Engineer: The starting design is a nanobody against a UBX domain-containing protein from Haemonchus placei.

Target sequence: MCISRRGGLIFFICFFKEARKAKASGLPPPEASAPTQASSSPAPKTEYKEAMIQVRLPSGQAVRQSFGASEPLSAVRLWLEINHSDGTPFSLLMPFPRKLMTDEDYDKPLKELGLVPSANFVMTR

Starting nanobody: QVQLQESGGGLVQAGGSLRLTCALSERNDNILRLGWFRQPPGKEREFVASLLIINGEEHYTDSVKGRFTISRDNAENTLYLQMNSLKTEDTAVYYCAARVLIYRGGYYLEWYWGQGTQVTVSS

Modelled complex:
């Protein structure tokens, strides 16, 4: 539980961390809710509410966290900087299609960036 | 905007010690991380040490582990780097840095840098 004190970033980060813990890392996207037909081809289109984000760290380790589809990419970055970074500056690379994420991308919801229901990044230095 | 000013650099013999000081211009509740970087002659700026503000986690680059200690004095709004057992390869301009969360229609993380202080380690 976060110990409440006056406002500011420390208070916000504490709640941000608790929200990630409560969500439990590794949650898969929701299953499709569209009616099942006798044939499964093509798959029905679904409205995913969450994205599973995997990031490969410089160590080679992969880490995963689920985010809401409407959360901005900056939430992913904040999660990494709190939990999986030593403070060395880094960028996020989407390897396929290859894209180095820019400041403009960090404002956009994960769904707008095409990162729902899942996406992979490489943390680059 | 947070302004950072380093001091405490100088010339020191190998095996010696120095303590770098970084004064922050104001108390800033939006700092995620404070850190030290260095730029050796003719090389790119590289990470040395950091302190995650929320929980006090310390991180060090491998070449300085056990020799350097990062610390903070919250009352004086000051960050320190204690450098012991200095080696000639520690010669660099040392920079204090802050990773700050900015609210601008969303959450952004930006680096703020000091101007640097020279550390020269002679054999």

How does it sit?

Analyst: Numbering each chain sequentially, the binder's CDR3 lies against helices bearing target L9, F12, L78, E81 and D107. CDR1, CDR2 and framework residues F37 and F47 gather around the target's S85–P89 loop, while binder N30 and I54 reach target L9 and I13. All structures and outcomes here are computed, not measured by experiment.

Engineer: Verdict on I54→F/N55→W?

Analyst: Neutral, by prediction, so the parent, the best design so far, stays. In CDR2, F54 keeps target I13 and adds L9, while W55 gives an idle position contacts with target I13, K17, R20 and I82. Binder L101 loses target F12, however, and the extra aromatic surface brings no net gain.

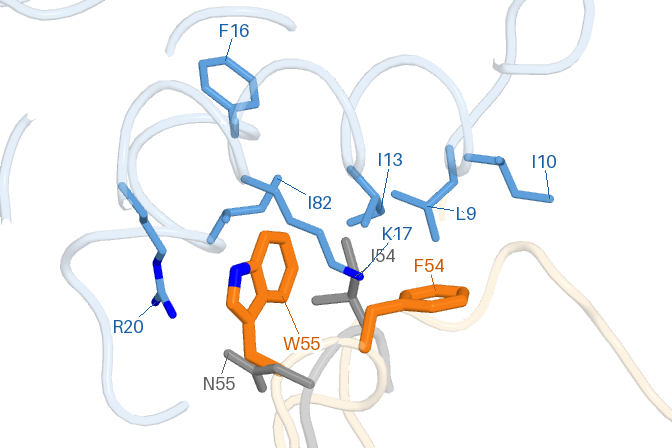
I54→F/N55→W near target L9, I13, K17, R20 and I82, with old side chains gray, new ones orange and target residues blue. Dashes in these pictures mark polar contacts in a single prediction; the description keeps to bonds found in a majority of the models.

Engineer: Does D29→G/N30→R confer improved recognition of the target?

Analyst: No, predicted recognition worsens. In CDR1, D29 grazes target L9, and N30 rests against it and hydrogen-bonds to its backbone. Neither replacement holds a steady contact, the binder shifts, and its L101 leaves target F12. Glycine's flexibility or arginine's bulk could be responsible.

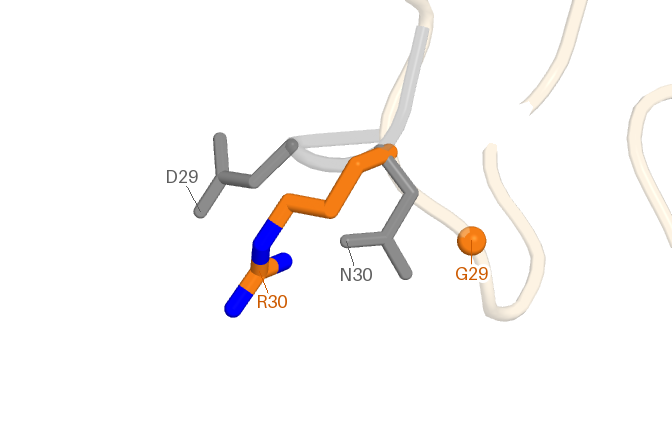
D29→G/N30→R, with the old binder laid onto the new pose and no target residue close enough to draw.

Engineer: Does the R33→Y/S50→R mutant retain less affinity than the parent?

Analyst: Yes, it is predicted to retain far less, and it has no reliable placement. In the parent, CDR1's R33 hydrogen-bonds to the backbone of target E81 and S85, and CDR2's S50 to that of target D86. Backbone bonds demand precise geometry, which either substitution might upset.

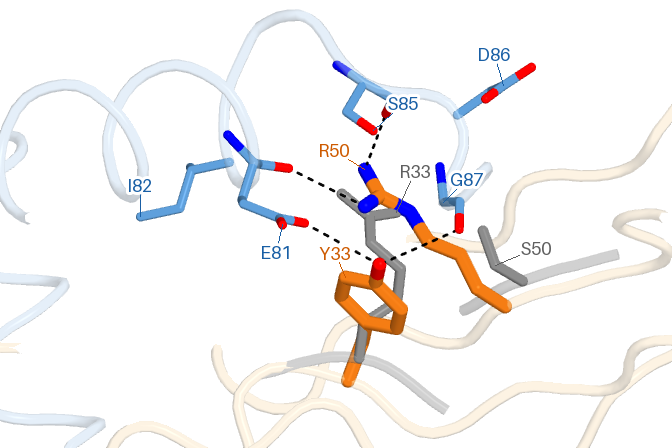
R33→Y/S50→R beside target E81, S85, D86 and G87.

Engineer: If we make R99→Y/Y108→R, do we lose affinity?

Analyst: Yes, modelled affinity falls. In CDR3, R99 forms a salt bridge with target E81 while sitting near the like-charged target R77; Y99 hydrogen-bonds to both instead. R108 turns a hydrogen bond with target D107 into a salt bridge, and binder F47 loses target D86. The exchanges look reasonable, and the contacts do not reveal which one costs.

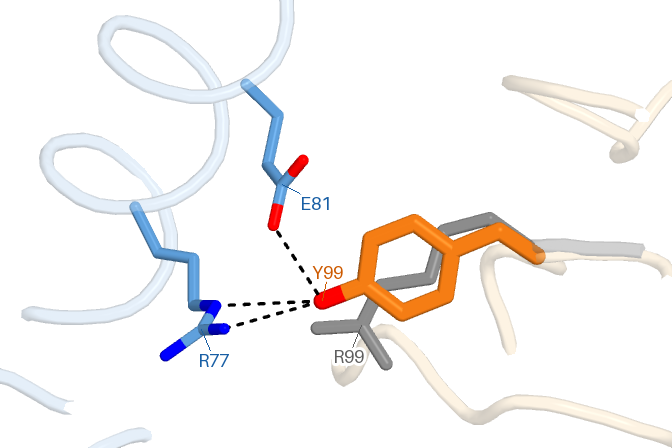
R99→Y beside target R77 and E81.

Engineer: Consider G106→A/W111→Y. Does it raise, lower, or preserve binding?

Analyst: It raises predicted binding, and this mutant becomes the parent. In CDR3, A106 touches target D107, where glycine had no lasting contact. Y111 lies on target P89 as tryptophan did, and adds a hydrogen bond to the backbone of target G87. Either substitution could supply the gain.

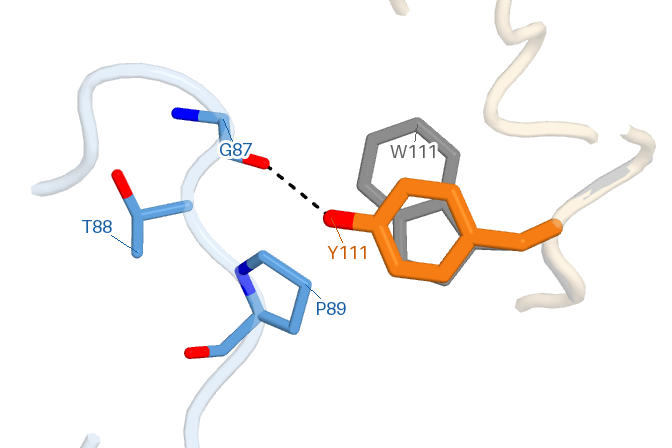
W111→Y beside target G87, T88 and P89.

Engineer: True or false: relative to the parent, I31→L/S50→R would favor binding.

Analyst: False; it is expected to disfavor binding heavily. No dependable pose emerges. CDR1's I31 only brushes target L9, whereas S50 bonds to the backbone of target D86. Both mutants carrying R50 lose their pose, suggesting that arginine crowds this spot, though neither isolates it.

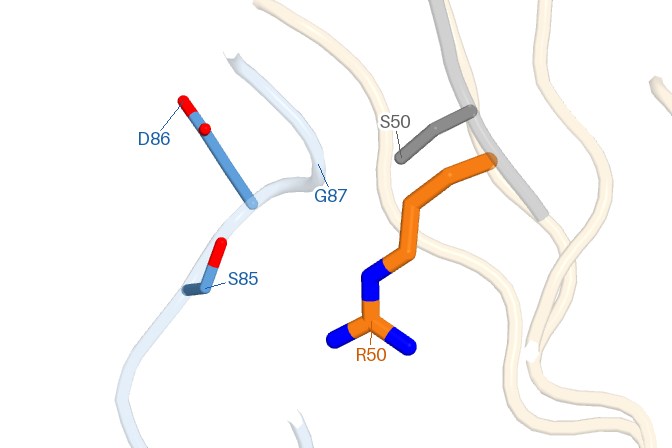
S50→R beside target S85, D86 and G87.

Engineer: Verdict on R99→D?

Analyst: Severely detrimental in the prediction, with no trustworthy pose. Aspartate might seem to suit target R77, but it replaces the salt bridge to target E81 with a short, like-charged side chain. Keeping a partner for E81 appears more important than relieving repulsion from R77.

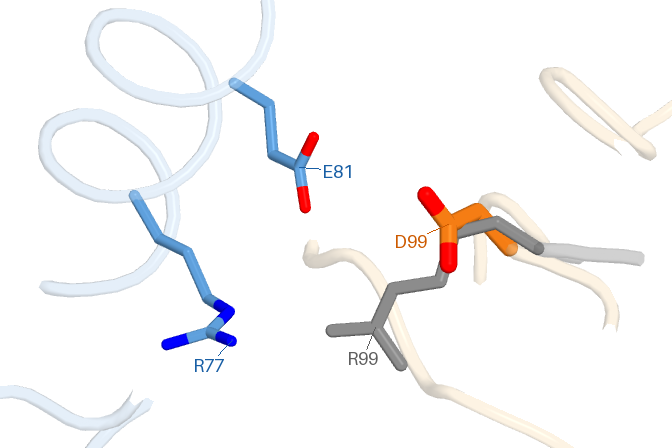
R99→D beside target R77 and E81.

Engineer: Does R99→N/Y111→D improve recognition?

Analyst: No, computed recognition worsens sharply, and the binder's placement becomes uncertain. Asparagine cannot form R99's salt bridge with target E81, and aspartate lacks the ring that Y111 lays on target P89. Both losses are plausible causes.

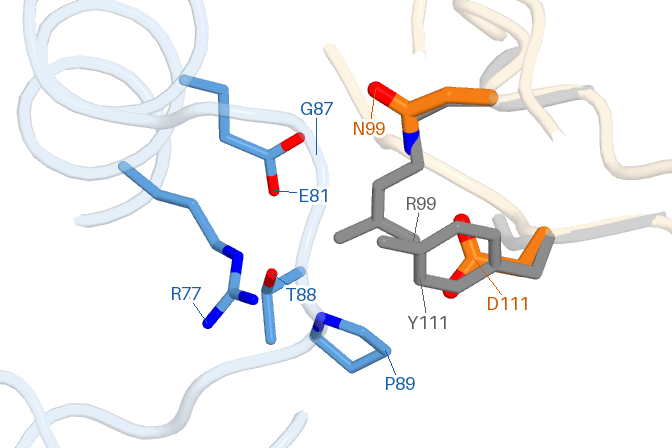
R99→N/Y111→D, laid onto the earlier design's pose, near target R77, E81, G87 and P89.

Engineer: Does the L101→V mutant retain less affinity than the parent?

Analyst: No, it is predicted to hold more, and it takes over as parent. At this CDR3 position, leucine contacts target L9 and F12; valine keeps L9 and trades F12 for I13 and L78. The shorter, branched side chain probably nestles better among these hydrophobic helix residues.

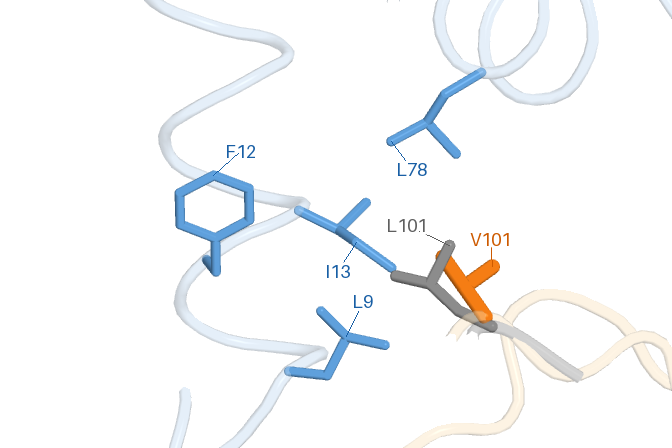
L101→V among target L9, F12, I13 and L78.

Engineer: If we make R33→S/H59→Y, do we lose affinity?

Analyst: Yes, expected affinity falls steeply, and no convincing pose remains. Serine is probably too short for R33's bonds to the backbone of target E81 and S85. CDR2's H59, which leans on target D86, changes too, so R33's share of the loss is unresolved.

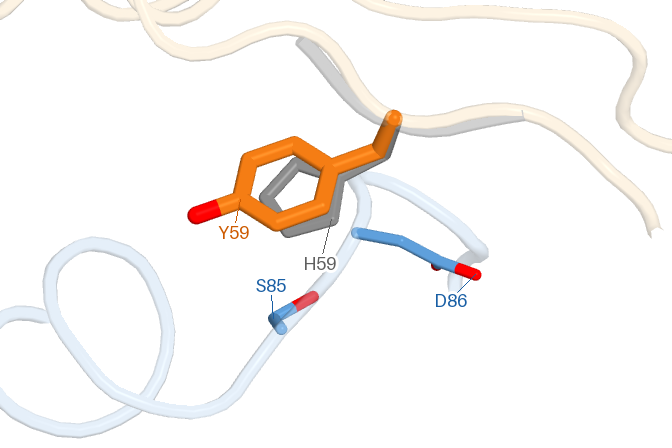
H59→Y, laid onto the earlier design's pose, near target S85 and D86.

Engineer: Consider Y107→L. What happens to binding?

Analyst: Predicted binding drops. CDR3's Y107 fits among target F12, F16, S74, A75 and L78. Leucine keeps the backbone hydrogen bond to S74 but misses F16 and A75. Binder V101 also loses target L78, and binder A106 loses target P72. The ring seems to fill this hollow and steady the surrounding loop.

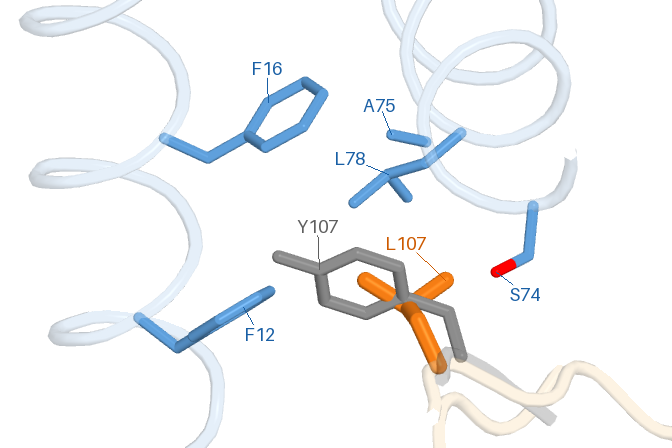
Y107→L among target F12, F16, S74, A75 and L78.

Engineer: True or false: R99→V/Y111→L would favor binding.

Analyst: False; it would strongly disfavor modelled binding, leaving the pose undetermined. Valine offers target E81 no charge or side-chain hydrogen bond, and leucine offers target P89 no flat ring. Since position 99 changes too, this says little about leucine alone at 111.

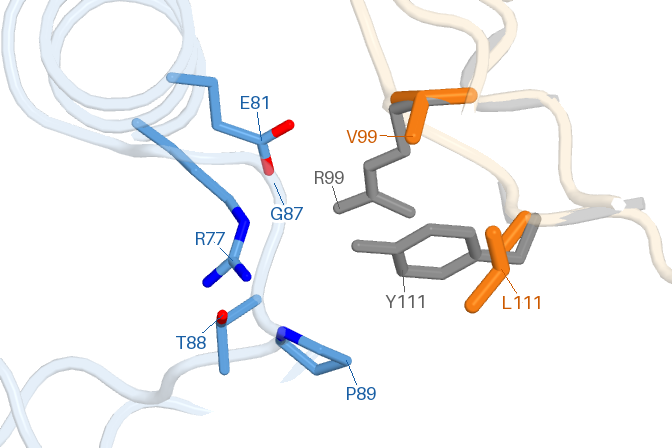
R99→V/Y111→L, laid onto the earlier design's pose, near target R77, E81, G87 and P89.

Engineer: Verdict on R99→K?

Analyst: Highly detrimental, as computed. Lysine still forms a salt bridge with target E81 and lies against it, so the contacts do not explain the size of the loss. Positive charge alone seems insufficient; arginine's reach and flat guanidinium group may matter.

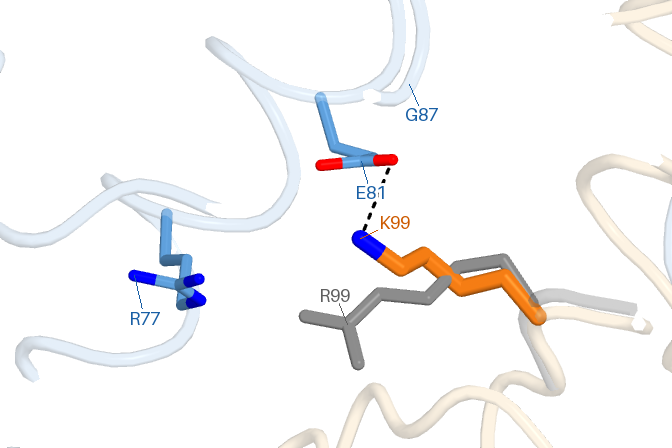
R99→K beside target R77, E81 and G87.

Engineer: Does Y107→R/Y108→L give better recognition?

Analyst: No, predicted recognition is much worse. Of the hollow that Y107 occupies, arginine retains only target F12, and the backbone bond to target S74 disappears. L108 loses the hydrogen bond to target D107 and merely skims that area, while binder V101 leaves target L78. A charge likely suits the hydrophobic hollow poorly, though both substitutions may contribute.

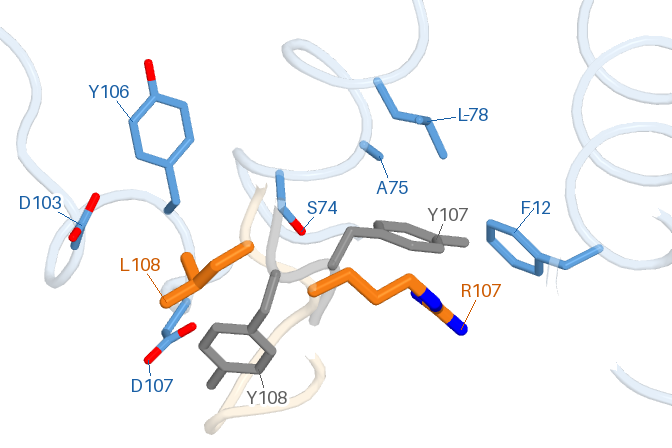
Y107→R/Y108→L near target F12, S74, L78 and D107.

Engineer: Does the Y111→F mutant retain less affinity?

Analyst: No, it is expected to retain about the same, and the parent keeps Y111. Phenylalanine gives up the hydrogen bond to target G87 but still covers target P89. The hydroxyl therefore looks dispensable, so its bond is a doubtful explanation for the earlier gain from G106→A/W111→Y.

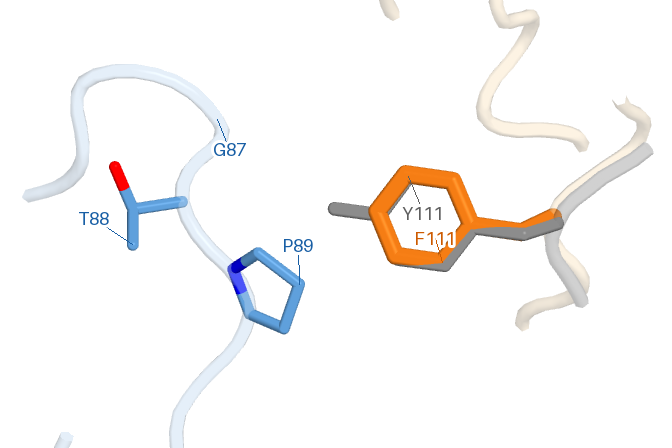
Y111→F beside target G87, T88 and P89.

Engineer: If we make E57→R/L109→F, do we lose affinity?

Analyst: No, we gain predicted affinity, and both substitutions are kept. In CDR3, L109 contacts target E81, whereas F109 spreads across target R77, L78 and E81. CDR2's position 57 has no steady contact either way. Binder D29 gains a backbone-to-backbone bond with target L9 as binder N30 stops resting on it, and binder F37 reaches target T88. The broader ring is a plausible cause, but the charge reversal at 57 could also help.

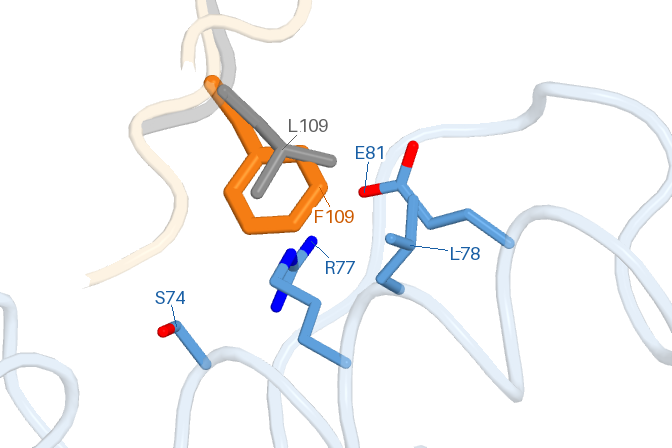
L109→F beside target S74, R77, L78 and E81.

Engineer: Which design is best overall?

Analyst: That mutant, which carries E57→R/L101→V/G106→A/L109→F/W111→Y relative to the start. Its predicted binding is far better than the starting design's, and its interface is modelled with confidence.

Final nanobody: QVQLQESGGGLVQAGGSLRLTCALSERNDNILRLGWFRQPPGKEREFVASLLIINGREHYTDSVKGRFTISRDNAENTLYLQMNSLKTEDTAVYYCAARVVIYRGAYYFEYYWGQGTQVTVSS

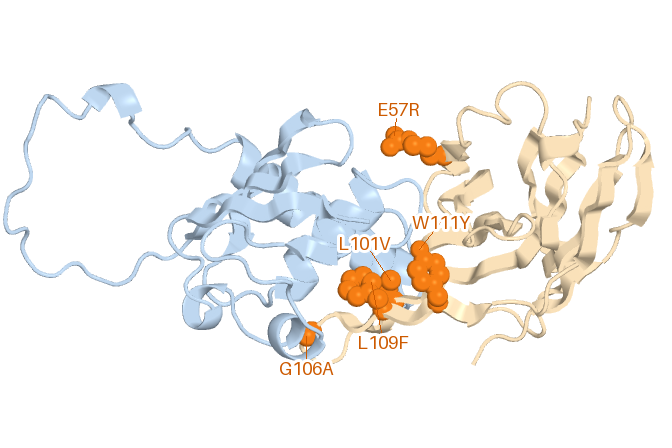
The whole final complex, with the target pale blue, the binder pale orange and side chains that differ from the start as orange spheres.

Engineer: What does this target want from a binder?

Analyst: The predictions favor well-fitted hydrophobic side chains against its helices: compact valine at binder 101 by target L9 and L78, and tyrosine at binder 107 in the hollow around target F16, A75 and L78. Phenylalanine at binder 109 and alanine at 106 belong to improved mutants, though neither is tested alone. At binder 111, tyrosine and phenylalanine serve about equally against target P89.

On the polar side, they favor arginine specifically at binder 99, facing target E81. They also support keeping binder R33 and S50 for the backbone around target E81, S85 and D86, and binder Y108 for target D107, although that evidence comes from paired substitutions.

They argue against replacing binder R99, even with lysine, against giving up the ring at 107, and probably against arginine at 50. Extra aromatic bulk at binder 54 and 55 brings no predicted benefit, so added contact alone is not enough.